# Substitutions in an antibody Fv modelled against bacterial archease

A glutamate projects from a helix of bacterial archease, the target protein, and offers its charge to the heavy chain of an antibody Fv. Nearby, the target's strands present a largely nonpolar surface to the light chain. All structures and binding changes described here are computed predictions, not measurements.

Target sequence: MYRFLEHTADFKIQVIADSLEDLFKESVLALNEFLNPTLGGKTKEEEITLTSENLELLYIDFLSQILTKVYIEKMIFEAVDIKLDLEKNFLTAKLKGIEFKKITKDIKAVTYHQIKIENINGKYLGEFIIDV

Starting Fv: VH: EVQLLESGGGLVRPGGSLRLSCAASEFTSNSGMMVWVRQAPGKGLEWVSAIRLYTGKIYYADSVKSRFTISRDNSKNTLYLQMNSLRAEDTAVYYCARIFWLDGSKRELWGRGTLVTVSS VL: QSVLTQPPSVSAAPGQKVAVSCSGSSSIMGLDPISWYQQLPGTAPKLLIYDDNKRESGIPDRFSGSKSGTSATLGITGLQTGDEADYYCGTFDLLNLRMVFGGGTRLTVL

Computed backbone of the complex, before any changes:
């Protein structure tokens, strides 16, 4: 006999920034801080391009792709330049990566659950949930 | 048990300088923020300065901006507050605190404070 | 001017209950959780409540926190003379990237 029990190991991350581009950049820094890496090794630069159905999906798709790259390439990334086209819902980002020797916390996923981007008094608030 | 210990307080004349220290026993994590908060005699709590440990980004209250400098020495697990051009209104007990998030919940660790008196 | 507003004082008899209020703008109250601090005379502030309604380790059940709209409340039941202290609410003002505190509420147990 076995049972399935509810488990709530989710974290809500809230980010506030002066622009949408900065919101995306700061959100990457939040993921990096959570992972708690020990850096060291090779660096690289690369560019990614994404498109999604709307801004909120673009936000989560971007963060999810960054997270995937962290685990596949064993690198921590920062977005040093972001260009957003809100009419076409696409993004180009220039990334700077550095290898990590270890991370002490895991993120299994950036979820689509309860994503939110709001403009509050001329600043942007982003909220999303990570599964750990 | 207190894991943050402030030191370096004392009596100083207006226009003088003082450096406060905050020693931490486990200052090796780069998660969260370190802050300075002060309390003038008979007054409430007033935030002074903060540093985000992971990014090194620094924040100051308007009342101390350009006069105070927060810094950190990771090799000594120590946070500093350099206070220049001191004024009588800077007289306060200065607390060091660490703010971080653990399991989705905000946590705070406070030191016991150090007294700064600015008087002629 | 305090960004968070608290009454300057509250009082009640031993064994009774009180509520200490803390209010602010929707942008302050709606973005970051509220913490509550107890400061006994001549001592450092002590964290009582974090994340709006969670008690810090070692804090008795008679202390509680809640937040609704632009108002937060610290509730204290079964008042004891040792509860006589100053109580502060605090939060992070995400829009201006600063930590803010209420002006404090003095609790007198008569």
């Amino acid at each position: 006999m076995y049972r399935f029990l509810e488990h709530t190991a989710d974290f809500k991350i809230q980010v506030i920034a002066d622009s949408l581009e900065d919101l995306f950049k700061e959100s990457v820094l939040a993921l990096n801080e959570f992972l708690n890496p020990t850096l060291g090794g090779k660096t690289k630069e690369e560019e990614i391009t994404l498109t999604s159905e709307n801004l909120e999906l673009l936000y989560i798709d971007f963060l999810s792709q960054i997270l995937t790259k962290v685990y596949i390439e064993k690198m921590i990334f920062e977005a040093v330049d972001i260009k957003l086209d809100l009419e076409k819902n696409f993004l180009t980002a220039k990334l700077k990566g550095i290898e990590f020797k270890k991370i002490t916390k895991d993120i299994k996923a950036v979820t689509y659950h309860q994503i939110k981007i709001e403009n509050i008094n001329g600043k942007y608030l982003g909220e999303f949930i990570i599964d750990v | 048990e207190v894991q943050l210990l402030e030191s370096g307080g004392g009596l100083v004349r207006p226009g003088g300088s003082l450096r406060l220290s905050c020693a931490a026993s486990e200052f090796t994590s780069n998660s969260g923020m370190m802050v300075w908060v002060r309390q003038a005699p008979g007054k409430g709590l007033e935030w002074v300065s903060a540093i985000r440990l992971y990014t090194g980004k620094i924040y100051y209250a308007d009342s101390v901006k350009s006069r105070f400098t927060i810094s950190r020495d990771n090799s000594k697990n120590t946070l500093y507050l350099q206070m220049n051009s001191l004024r009588a209104e800077d007289t306060a007990v200065y607390y060091c605190a660490r703010i971080f998030w653990l399991d989705g919940s905000k946590r705070e660790l406070w030191g016991r404070g150090t007294l700064v008196t600015v008087s002629s | 001017q305090s960004v968070l507003t608290q009454p300057p004082s509250v009082s009640a008899a031993p064994g009774q209950k009180v509520a200490v209020s803390c209010s602010g703008s929707s942008s302050i109250m709606g973005l970051d959780p509220i913490s509550w601090y107890q400061q006994l005379p001549g001592t450092a502030p002590k964290l009582l409540i974090y994340d709006d309604n969670k008690r810090e380790s070692g804090i008795p059940d008679r202390f509680s926190g809640s937040k609704s709209g632009t108002s937060a409340t610290l509730g204290i039941t079964g008042l004891q003379t040792g509860d006589e202290a100053d109580y502060y609410c605090g939060t992070f003002d995400l829009l201006n990237l600063r930590m803010v505190f209420g002006g404090g509420t003095r609790l007198t147990v008569l």

The prefixes H: and L: mark the Fv's heavy and light chains, and unprefixed residues belong to the target. Numbering is sequential along each chain, not by an antibody scheme. Each mutant is built on, and compared with, the working design, the best obtained up to that point.

Initially, the glutamate, Glu33, forms a salt bridge with H:Arg52 and a hydrogen bond with the backbone of H:Gly32. H:Tyr54 rests against Asn32, Glu33 and Pro37, while L:Leu94 meets Ile16 and L:Leu95 meets Ile120 and Asn121.

## H:I58T/L:L94F

The H:I58T/L:L94F substitutions greatly boost predicted affinity for the target. In CDR-L3, where leucine reached only Ile16, L:Phe94 lies across Met1, Tyr2, Arg3, Gln14, Val15, Ile16 and Leu125. The pose shifts, bringing H:Arg52 against Tyr2 and breaking the hydrogen bond from L:Leu31 to Gln14. Position H:58, in CDR-H2, has no persistent contact before or after. A broad ring covering the strands is the likelier source of the gain, although neither substitution is tested alone. Both are carried forward.

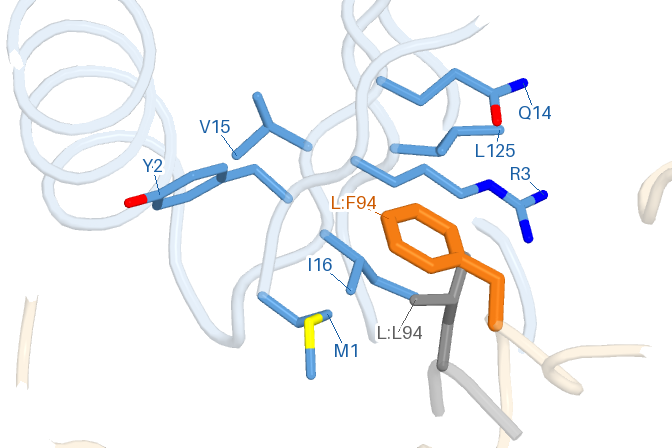
L:L94F is shown with the old side chain in gray, the new one in orange, and target residues including Met1, Tyr2 and Ile16 in blue. Only one of the repeated predictions is pictured each time, with dashes for its possible hydrogen bonds; a bond that most other predictions lack is treated as absent in the text.

## L:F92K

With L:F92K, the Fv is predicted to bind much better. This CDR-L3 position keeps its backbone hydrogen bond to Arg3 but gives up packing on Met1. Elsewhere, H:Leu102 gains Phe34 and Lys105 and H:Arg107 pairs with Glu6, while H:Trp101 leaves Glu6 and Phe11. Lysine itself adds no contact, so the benefit may come indirectly from the rearranged CDR-H3. This mutant becomes the working design.

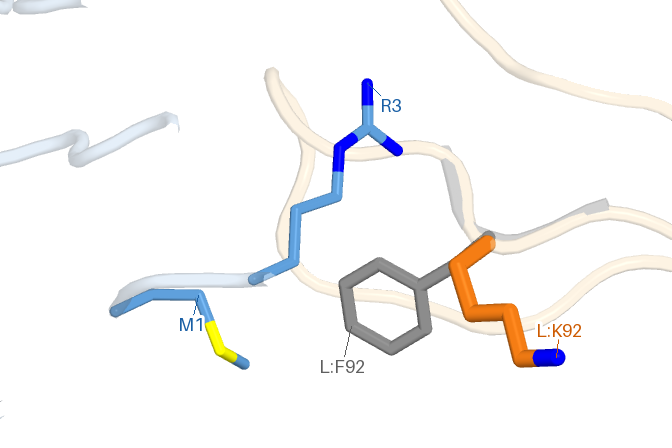
L:F92K is shown beside Met1 and Arg3.

## H:R52K/L:D32F/L:Y50G/L:F94Y

Upon H:R52K/L:D32F/L:Y50G/L:F94Y, the complex is expected to form far less readily. In a shifted pose, H:Lys52 only grazes Glu33, and L:Tyr94 only grazes Ile16. L:Phe32 in CDR-L1 trades a salt bridge with Arg3 for packing on Ile16, and framework L:Gly50 loses a faint contact with Glu6. The loss of both ion pairs and most of the ring's packing could explain the result, but their shares cannot be separated. The mutant is set aside.

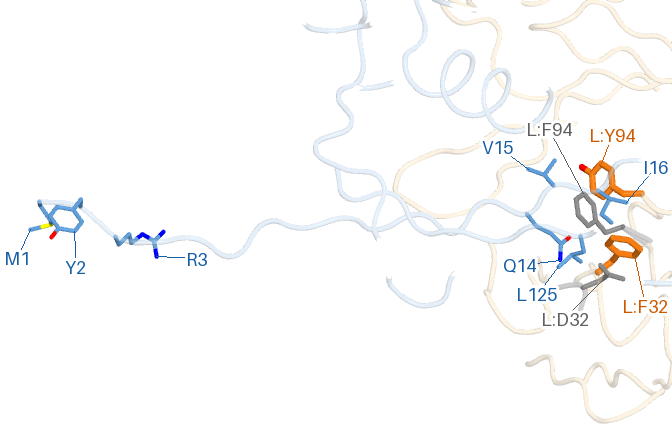
L:F94Y and L:D32F are shown with target residues including Arg3, Gln14 and Ile16.

## H:S31N/H:R52H

The H:S31N/H:R52H variant is modelled as a much weaker binder than the working design. H:Ser31 in CDR-H1 packs against Glu33, whereas asparagine hardly reaches it. H:His52 in CDR-H2 still lies on Tyr2 but loses the hydrogen bond to its backbone, and a hydrogen bond replaces the salt bridge to Glu33. A looser hold around this glutamate is a plausible cause, and neither substitution is kept.

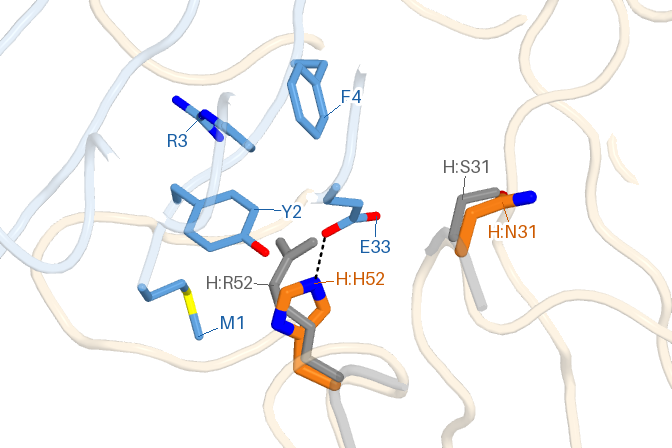
H:R52H and H:S31N are shown with target residues including Tyr2 and Glu33.

## H:N30R/L:K92T/L:F94W/L:L97N

In the H:N30R/L:K92T/L:F94W/L:L97N variant, predicted recognition of the target is far poorer. No reliable pose emerges, so there are no new contacts to interpret. The substitutions alter a marginal neighbor of Asn36 together with the CDR-L3 residues that engage Arg3, the strand surface and Met1. Remodelling so much of that loop may be too disruptive. The working design stands.

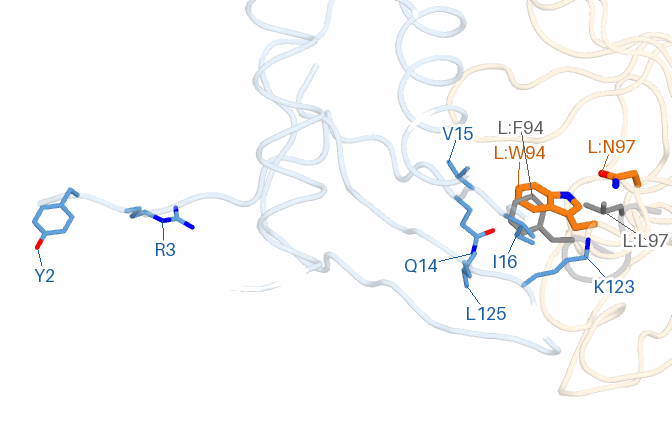
L:F94W and L:L97N are shown with target residues including Tyr2, Ile16 and Leu125.

## H:S31R/H:G32Y/H:R52L/L:F94I

The H:S31R/H:G32Y/H:R52L/L:F94I combination severely compromises computed affinity. H:Arg31 contacts Asn36 instead of Glu33, H:Tyr32 loses the backbone hydrogen bond to Glu33, and H:Leu52 merely brushes Met1. L:Ile94 retains only Arg3 and Ile16, consistent with a branched side chain covering less surface than a ring. The helix and strand contacts erode together, so no single substitution can be blamed. None is retained.

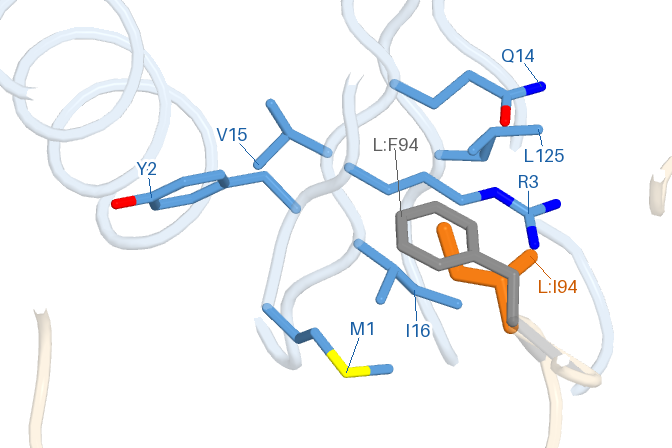
L:F94I is shown with target residues including Arg3, Ile16 and Leu125.

## H:R52M/H:K57R/H:F100D/L:K92F

With H:R52M/H:K57R/H:F100D/L:K92F, the Fv ends up binding better in the prediction. H:Met52 gives up the salt bridge to Glu33 and packs on Met1 and Tyr2, showing that a charge here is dispensable in this context. H:Arg57 preserves the lysine's salt bridge with Glu26. The restored L:Phe92 regains Met1, and H:Trp101 gains Tyr2 and Arg3, although the adjacent position H:100 has no lasting target contact with either side chain.

Fuller nonpolar packing around the target's amino terminus may underlie the gain. Since lysine was earlier preferred at L:92, the return to phenylalanine need not itself be helpful. The whole set enters the working design.

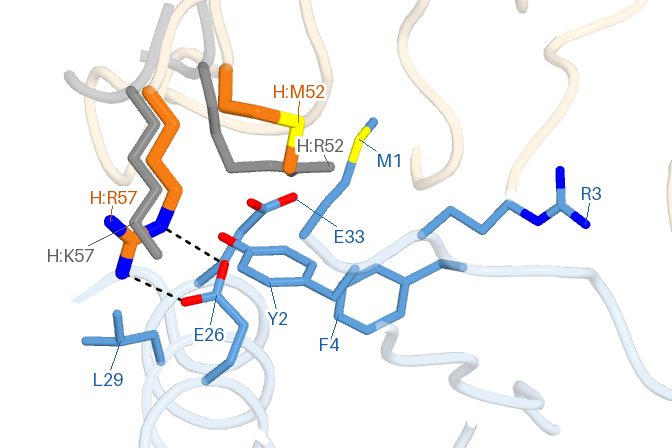
H:R52M and H:K57R are shown with target residues including Met1, Tyr2, Glu26 and Glu33.

## H:L102I/L:Y50R

Upon H:L102I/L:Y50R, the complex is predicted to form less readily. In CDR-H3, H:Leu102 sits among Phe4, Phe11 and Phe34, whereas isoleucine loses Phe11 and picks up Glu33 and Lys105. L:Arg50 gains a salt bridge with Glu6, and H:Trp101 loses Tyr2. The new ion pair may not repay a poorer fit among the aromatic rings. Both substitutions are dropped.

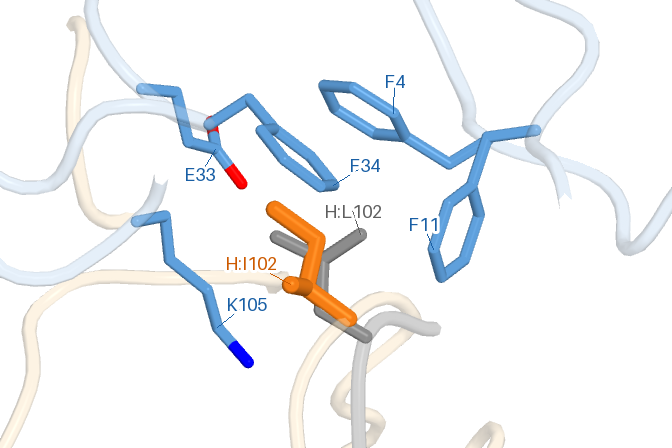
H:L102I is shown with Phe4, Phe11, Glu33, Phe34 and Lys105.

## H:N30H/H:T55W

The H:N30H/H:T55W variant is expected to be a far weaker binder than the working design. H:His30 loses slight contacts with Glu33 and Asn36. In CDR-H2, H:Trp55 keeps the threonine's packing on Tyr2 and Leu29, adds Asn32, and hydrogen bonds to Tyr2 and the Leu29 backbone. However, H:Met52 and H:Trp101 both lose Tyr2, suggesting that the bulky indole gains its contacts at their expense. The mutant is not adopted.

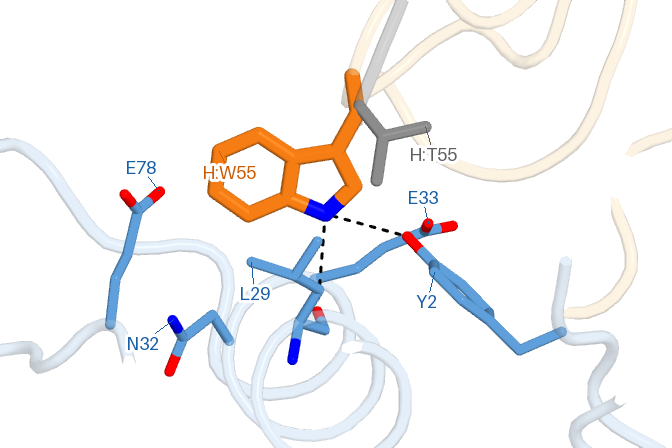
H:T55W is shown with target residues including Tyr2, Leu29 and Asn32.

## H:S29D/H:Y59F

In the H:S29D/H:Y59F variant, modelled recognition is about equal to that of the working design. Position H:29 in CDR-H1 still only skims Asn36, and H:Phe59 in CDR-H2 packs on Met1 as tyrosine does, so the hydroxyl appears unnecessary. The working design is unchanged.

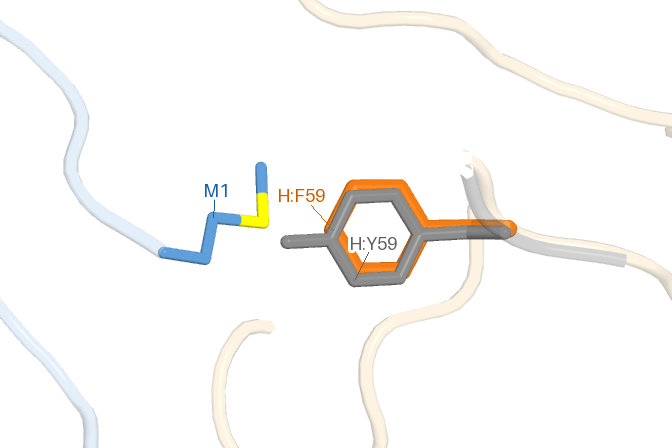
H:Y59F is shown beside Met1.

## L:F94W

The L:F94W substitution lowers predicted affinity. Tryptophan touches the same residues as phenylalanine, from Met1 to Leu125, so the contacts do not explain the loss. The larger ring may simply fit less well. L:Phe94 is retained.

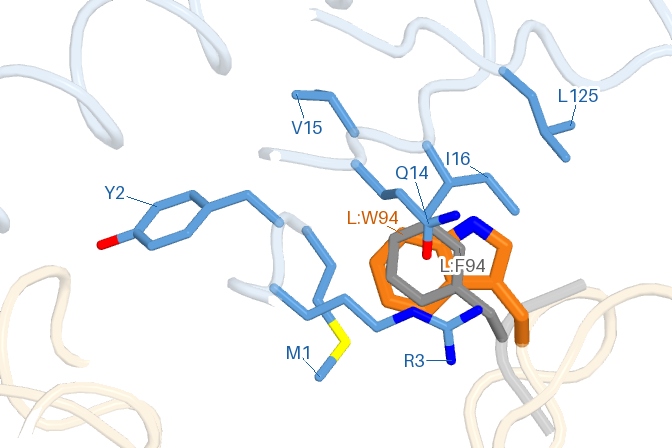
L:F94W is shown with Met1, Tyr2, Arg3, Gln14, Val15, Ile16 and Leu125.

## H:N30L/H:Y54I

With H:N30L/H:Y54I, the Fv is computed to bind worse. H:Leu30 loses the asparagine's faint contacts, and H:Ile54 in CDR-H2 keeps Glu33 but no longer reaches Asn32. Tyrosine probably covers this helix better, although the change at H:30 may also contribute. Neither is carried forward.

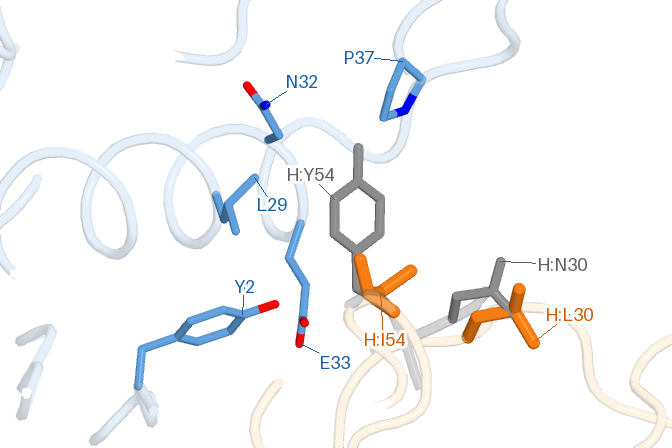
H:Y54I and H:N30L are shown with target residues including Asn32, Glu33 and Pro37.

## L:F92W

Upon L:F92W, the complex is expected to form about as readily as before. Tryptophan preserves both the packing on Met1 and the backbone hydrogen bond to Arg3, which requires no particular side chain. L:Phe92 stays in the working design.

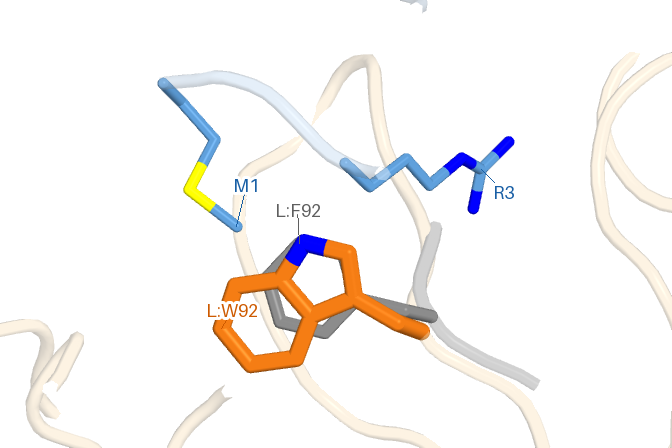
L:F92W is shown beside Met1 and Arg3.

## L:Y50E

The L:Y50E variant is a weaker predicted binder than the working design. Glutamate loses the tyrosine's slight contact with Glu6, and H:Trp101 loses both its packing on Tyr2 and its hydrogen bond to Glu33. Repulsion from Glu6 is possible, but arginine here also accompanies a loss of Tyr2 packing, so the tyrosine may help to position CDR-H3. It is retained.

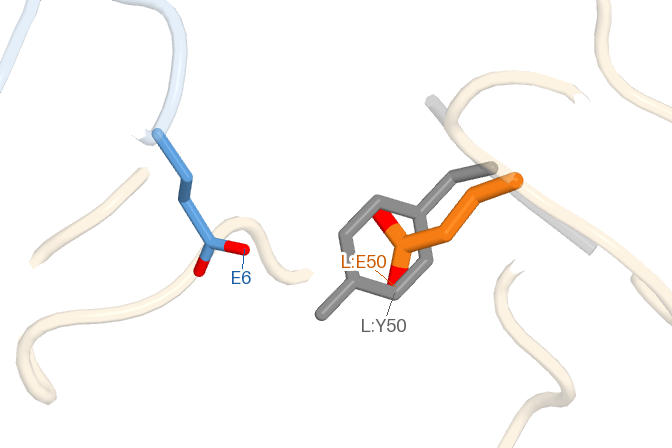
L:Y50E is shown near Glu6.

## L:L95Q

In the L:L95Q variant, predicted recognition essentially matches that of the working design. Like leucine, glutamine at this CDR-L3 position packs on Ile120 and makes a backbone hydrogen bond to Lys123, suggesting tolerance for a polar side chain. The substitution is not taken up.

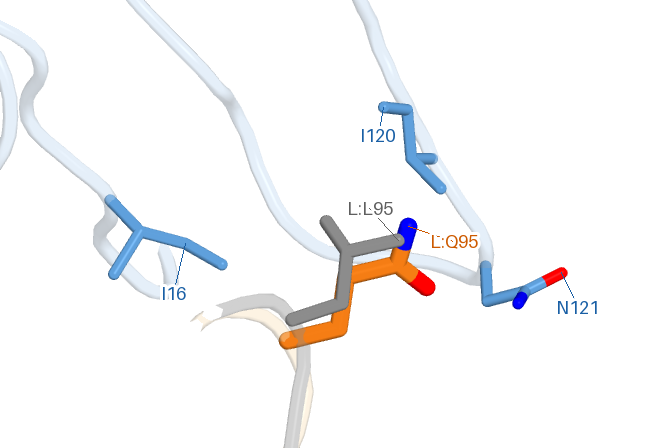
L:L95Q is shown with Ile16, Ile120 and Asn121.

## The resulting design

The best design overall is the one reached with H:R52M/H:K57R/H:F100D/L:K92F. It differs from the start by H:R52M/H:K57R/H:I58T/H:F100D/L:L94F, has a confidently modelled interface, and is predicted to bind far better.

Final Fv: VH: EVQLLESGGGLVRPGGSLRLSCAASEFTSNSGMMVWVRQAPGKGLEWVSAIMLYTGRTYYADSVKSRFTISRDNSKNTLYLQMNSLRAEDTAVYYCARIDWLDGSKRELWGRGTLVTVSS VL: QSVLTQPPSVSAAPGQKVAVSCSGSSSIMGLDPISWYQQLPGTAPKLLIYDDNKRESGIPDRFSGSKSGTSATLGITGLQTGDEADYYCGTFDFLNLRMVFGGGTRLTVL

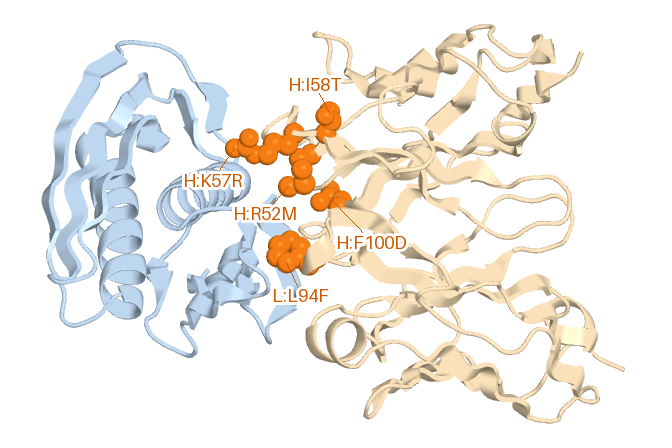
The whole final complex is shown with the target in pale blue, the Fv in pale orange, and side chains that differ from the start as orange spheres.

## What the predictions favor

The predictions favor nonpolar coverage of the target's amino-terminal strand and its neighbors. Phenylalanine at L:94 spans this surface and is preferred to tryptophan in a direct comparison. H:Met52, H:Trp101, L:Phe92, L:Leu97 and an aromatic ring at H:59 gather around Met1 and Tyr2, while H:Leu102 fits among Phe4, Phe11 and Phe34.

Along the helix, the favored arrangement has small residues at H:31 and H:32 beside Glu33, tyrosine at H:54 and a compact threonine at H:55. Complementary charges pair H:Arg57 with Glu26, L:Asp32 with Arg3 and L:Lys54 with Glu6. Positions L:92 and L:95, which hydrogen bond through their backbones, accept some variety, as does H:29.

The predictions argue against glutamate at L:50 and against enlarging the ring at L:94. Less certainly, because these changes come in combinations, they also disfavor removing that ring, adding bulk at H:31, H:32 or H:55, and gaining a local contact at the cost of existing packing on Tyr2.